Designing a minibinder against a DUF4280 domain-containing protein

The target is a DUF4280 domain-containing protein from Flavobacteriales.

Target sequence: MPQKITDTAQLSCNQGTTPSNLSVTSQNFSTAEGKYIATEQDKQANTNIKPFGQCKLKPTSGGYLPCIPAPTVWQKTTEKDTINNYKILTEDSFCMCGTGGKIEVADKGHGEKHEIKQ

Starting binder: SELEKEMQKHIDKLENEKDKKTLEDIMKEMIAAYKSVAKNPKARKSFIDWLQSGFKGFVGPPLEPEDSPEGLEKFLVEMMKKMVEHLKKVNAHQ

Every structure and outcome here is a computed prediction, untested by experiment.

1. What does K18T/G54D do to the starting binder, whose Lys18 grazes target Pro59 and whose Gly54 grazes target Gln54 and Pro66? Predicted affinity rises, and this variant becomes the working design. Thr18 now rests against Pro59 and Asp54 against Pro66. Binder Trp50 also trades target Gly53, Pro66 and a hydrogen bond to the Cys67 backbone for Asn46, Ile68 and Pro69. A closer fit around the prolines may help, though neither replacement can be credited alone.

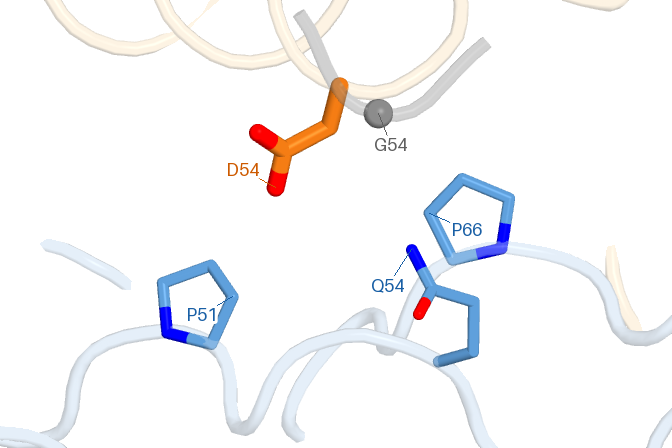
G54D beside target Pro51, Gln54 and Pro66, with the old residue gray, the new one orange and the target blue. Here and below, any dashes link polar atoms that lie close in one sampled model; the text counts only contacts that most of the models share.

2. Binder Leu87, in helix 4, lies against target Thr60; what follows from L87I? Predicted affinity falls sharply, and the model cannot place the binder reliably. Isoleucine branches closer to the backbone, which may spoil the fit, but the contacts do not explain so large an effect.

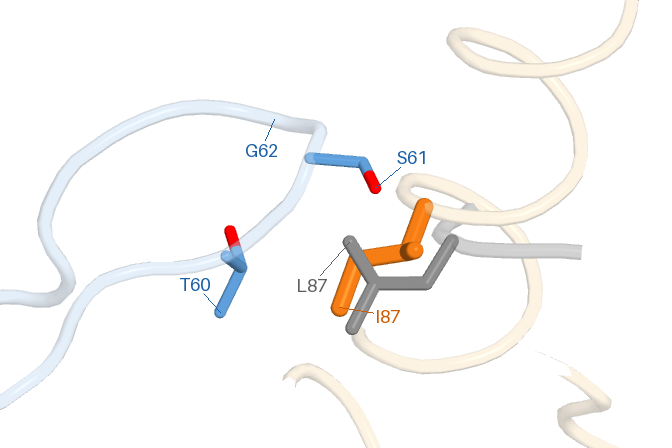
L87I near target Thr60, Ser61 and Gly62.

3. How does D19G/I26L fare in helix 2, where Asp19 touches target Thr60 and hydrogen-bonds to Ser61, and Ile26 meets target Lys58, Leu65 and Ile68? By the model, it is far less likely to bind than the working design, and no dependable complex emerges. Glycine cannot supply aspartate's hydrogen bonds and tends to loosen helices, making it the likelier cause.

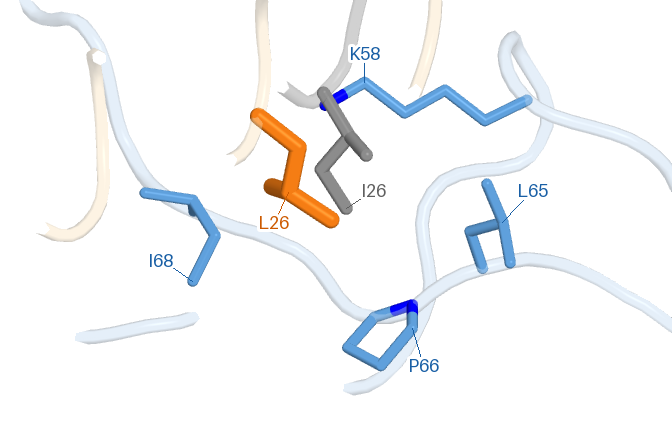
I26L among target Lys58, Leu65, Pro66 and Ile68.

4. What about I26L/E29D, which repeats the leucine and shortens binder Glu29, a residue that forms a salt bridge with target Lys58, touches Ile68 and hydrogen-bonds to Thr99? Predicted affinity is essentially unchanged, so the working design stays. Both new residues keep their predecessors' partners, and binder Met83 reaches target Leu65. This tolerance further implicates D19G in variant 3.

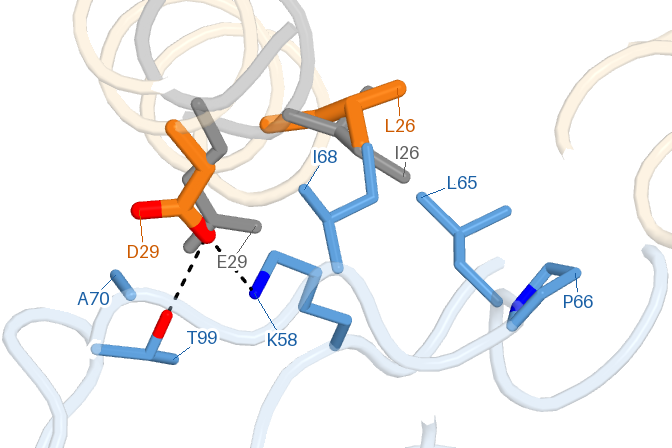
I26L/E29D with target Lys58, Leu65, Ile68 and Thr99.

5. Binder Leu23 brushes target Leu65, and binder Met30 sits against target Ile68; what does L23I/M30R bring? The pair is computed to be highly unfavorable, leaving the binding arrangement uncertain. A charged arginine may suit the nonpolar Ile68 poorly, although L23I could also contribute.

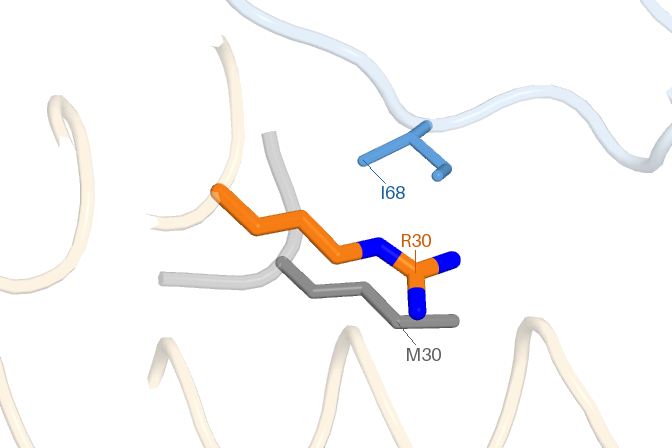
M30R next to target Ile68.

6. What happens with T22D/F47R, given that Thr22 nestles among target Lys58, Pro59, Thr60 and Leu65, hydrogen-bonding to the Pro59 backbone, while Phe47 skims target Asn46? The modelled interface deteriorates severely, with no reliable placement of the binder. One plausible cost is putting a charge where threonine offers a methyl group and a hydrogen-bond donor.

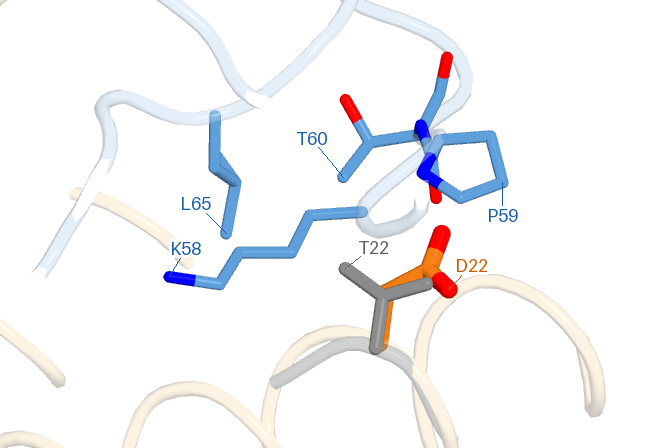
T22D laid onto the earlier design's pose, with target Lys58, Pro59, Thr60 and Leu65.

7. Binder Asp54 contacts target Pro66; does lengthening it with D54E matter? Predicted affinity is lower. Glu54 still meets Pro66, while binder Trp50 gains target Cys67 and binder Glu29 loses target Ile68. The shorter acid may fit better, but these small shifts offer no clear explanation.

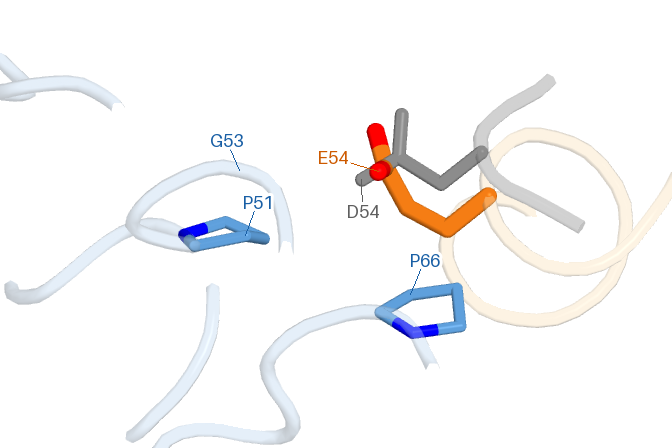
D54E near target Pro51, Gly53 and Pro66.

8. How does the binder respond to L51G/N91L, where Leu51 lightly touches target Ile68 and Asn91 hydrogen-bonds to target Ser61? Predicted affinity falls steeply, and the model settles on no trustworthy complex. Leucine's side chain cannot make that hydrogen bond, and glycine may destabilize helix 3; either could be responsible.

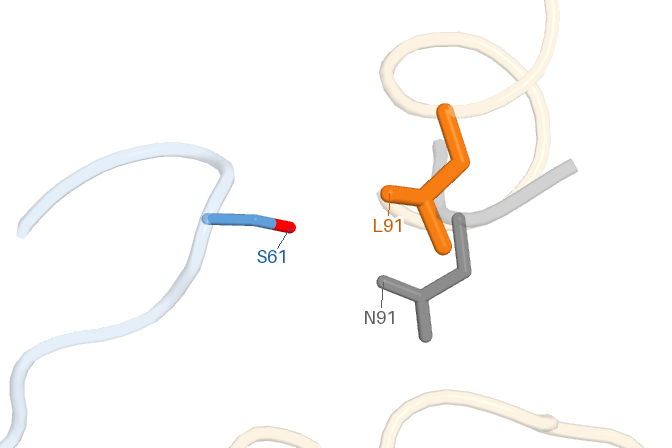
N91L beside target Ser61.

9. What does F47R do alone, replacing a binder ring that only skims target Asn46? It is computed to be unfavorable, even though Arg47 lies against Asn46 and hydrogen-bonds to the backbone of target Ala45. The added contacts do not explain this; perhaps phenylalanine supports the binder's own fold. The loss is milder than in variant 6, suggesting that T22D added harm there.

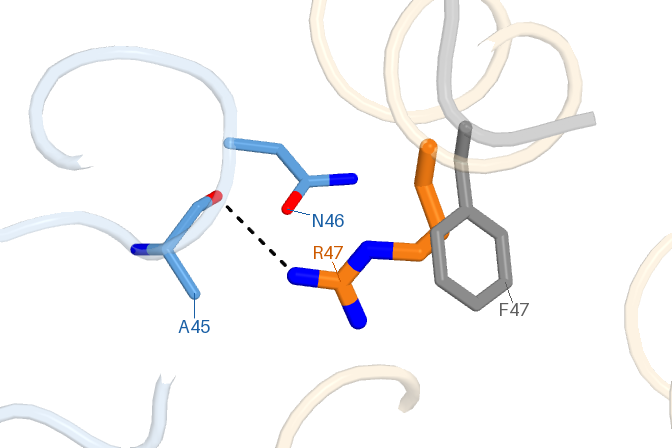
F47R with target Ala45 and Asn46.

10. Binder Phe55 leans on target Pro66 and Ile68; what comes of F55E? The variant is much less likely to bind, by the model, and its position on the target is unresolved. A carboxylate is costly to remove from water and probably gains little from this nonpolar patch.

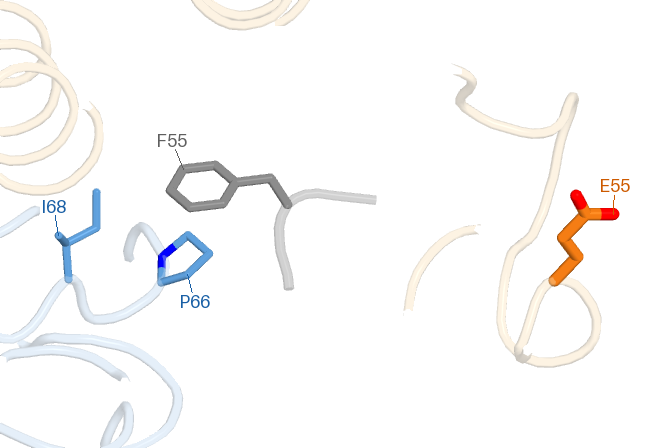
F55E laid onto the earlier design's pose, beside target Pro66 and Ile68.

11. What is the effect of I26T/W50Y, when Ile26 touches target Lys58, Leu65 and Ile68, and Trp50 touches target Asn46, Pro51, Ile68 and Pro69? The modelled interface improves, and both replacements enter the working design. Thr26 keeps only Leu65, Tyr50 meets target Asn46, Lys50 and Pro51, and binder Ser46 gains a hydrogen bond to the Asn46 backbone. The smaller ring may let helix 3 settle against this loop, but its effect is not separated from that of I26T.

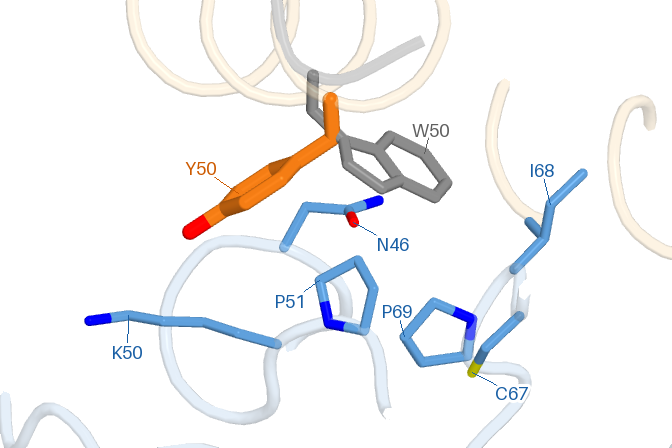
W50Y among target Asn46, Lys50, Pro51, Ile68 and Pro69.

12. With binder Tyr50 on target Asn46, Lys50 and Pro51, and binder Phe55 on target Pro66 and Ile68, where does Y50Q/F55R lead? Predicted affinity holds about level, and the working design is retained. The binder shifts: Gln50 hydrogen-bonds to the backbones of target Pro19 and Pro51, Arg55 has no lasting partner, and binder Thr18 and Thr22 leave target Pro59. New contacts, including others with target Asn46 and Leu65, may offset those lost.

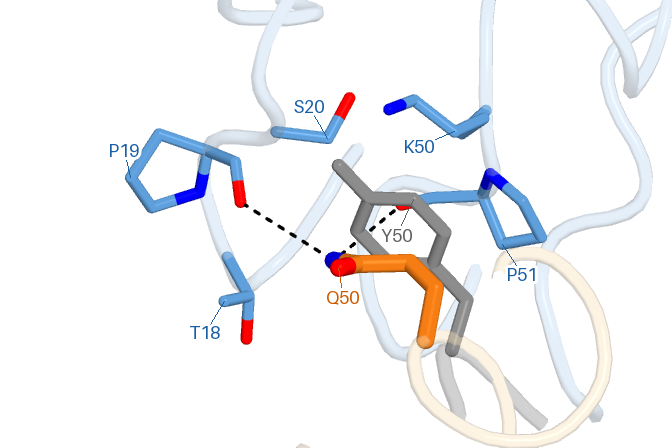
Y50Q with the old binder laid onto the new pose, near target Pro19, Ser20, Lys50 and Pro51.

13. Binder Val37, in helix 2, scarcely reaches target Gln44; what does V37H change? Predicted affinity is higher, and the replacement joins the working design. His37 rests on target Ala45 and hydrogen-bonds to its backbone and to target Asn46. The longer, polar side chain apparently reaches loop groups that valine cannot engage.

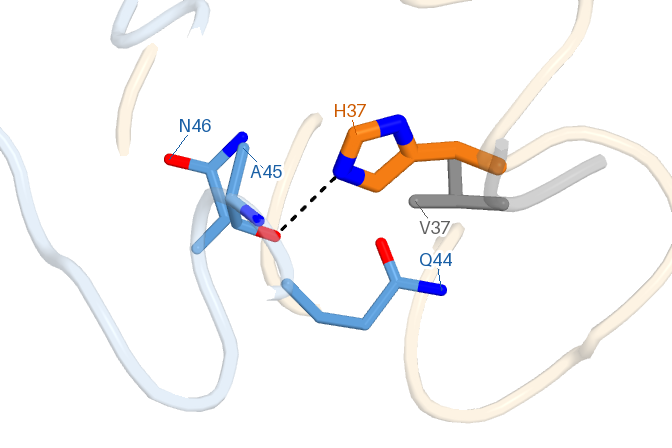
V37H beside target Gln44, Ala45 and Asn46.

14. Binder Val90 touches target Ser61; does V90T make a difference? Predicted affinity stays much the same, and valine is kept. The similarly shaped Thr90 preserves the contact but adds no hydrogen bond to the target, so shape may be what counts here.

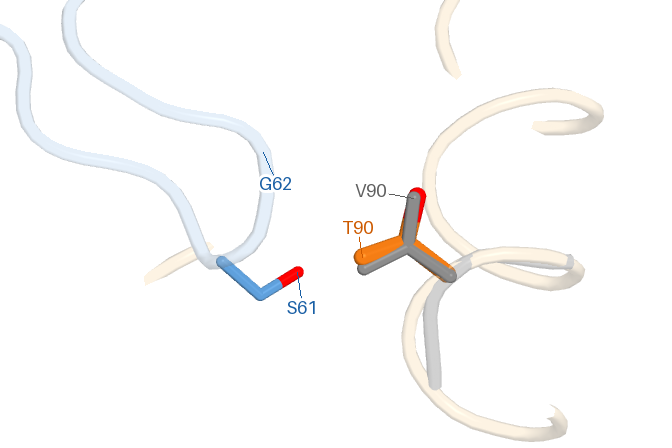
V90T near target Ser61 and Gly62.

15. How does H37T/Y50E turn out, given His37's hydrogen bonds to target Ala45 and Asn46, and Tyr50's contacts with target Asn46, Lys50 and Pro51? The modelled interface deteriorates greatly. Thr37 makes no persistent contact, Glu50 retains only Pro51, and binder Ser46 loses its hydrogen bond to Asn46. Together, the replacements seem to release much of this loop.

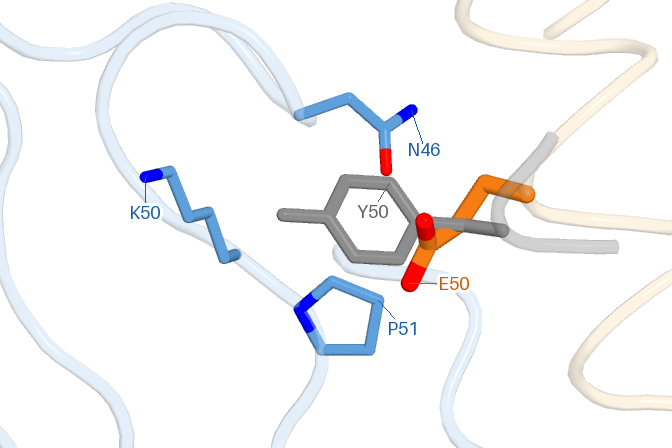
Y50E with target Asn46, Lys50 and Pro51.

16. Binder Leu51 now sits against target Ile68; what results from L51S? Predicted affinity falls. Ser51 has no stable target contact and binder Ser46 leaves target Asn46, although binder Glu29 regains Ile68. Leucine's nonpolar bulk probably helps seat helix 3.

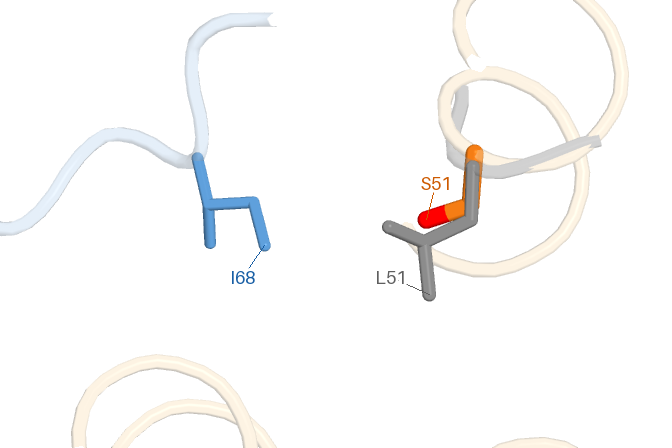
L51S next to target Ile68.

The best design overall is variant 13, which carries K18T/I26T/V37H/W50Y/G54D and has a confidently modelled interface, with far higher predicted affinity than the start.

Final binder: SELEKEMQKHIDKLENETDKKTLEDTMKEMIAAYKSHAKNPKARKSFIDYLQSDFKGFVGPPLEPEDSPEGLEKFLVEMMKKMVEHLKKVNAHQ

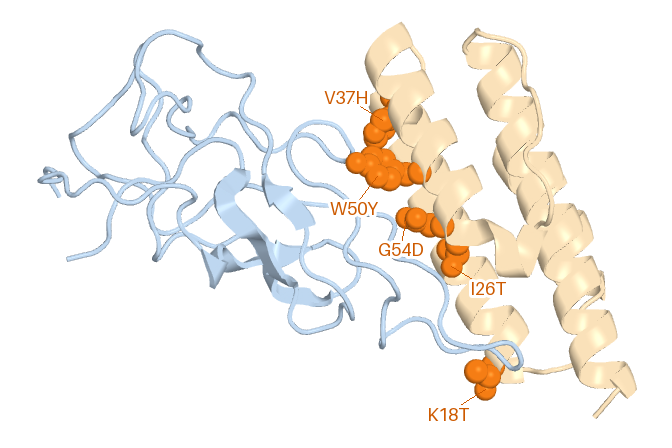
The final complex, with the target pale blue, the binder pale orange and side chains that differ from the start as orange spheres.

The predictions favor a binder that meets this target's loops with hydrogen bonds on either side of a nonpolar patch. Along target Lys58 to Ser61, they favor compact polar residues: binder Thr18, Asp19, Thr22 and Asn91, supported by Leu87 and Val90, with an acid at position 29 for Lys58. The patch of target Leu65, Pro66 and Ile68 takes mostly hydrophobic partners, binder Met30, Leu51, Phe55 and Phe58, alongside Thr26 and Asp54. At target Ala45 to Pro51, the favored partners are the polar rings of binder His37 and Tyr50, with Ser46 bonding to the backbone.

The single replacements to avoid, by the model, are L87I, F47R, L51S, D54E and F55E. Paired replacements warn less directly against glycine in the helices, charge at binder positions 22 and 30, and giving up the rings at 37 and 50 together. Neither a conservative replacement nor an added contact guarantees that predicted affinity will hold.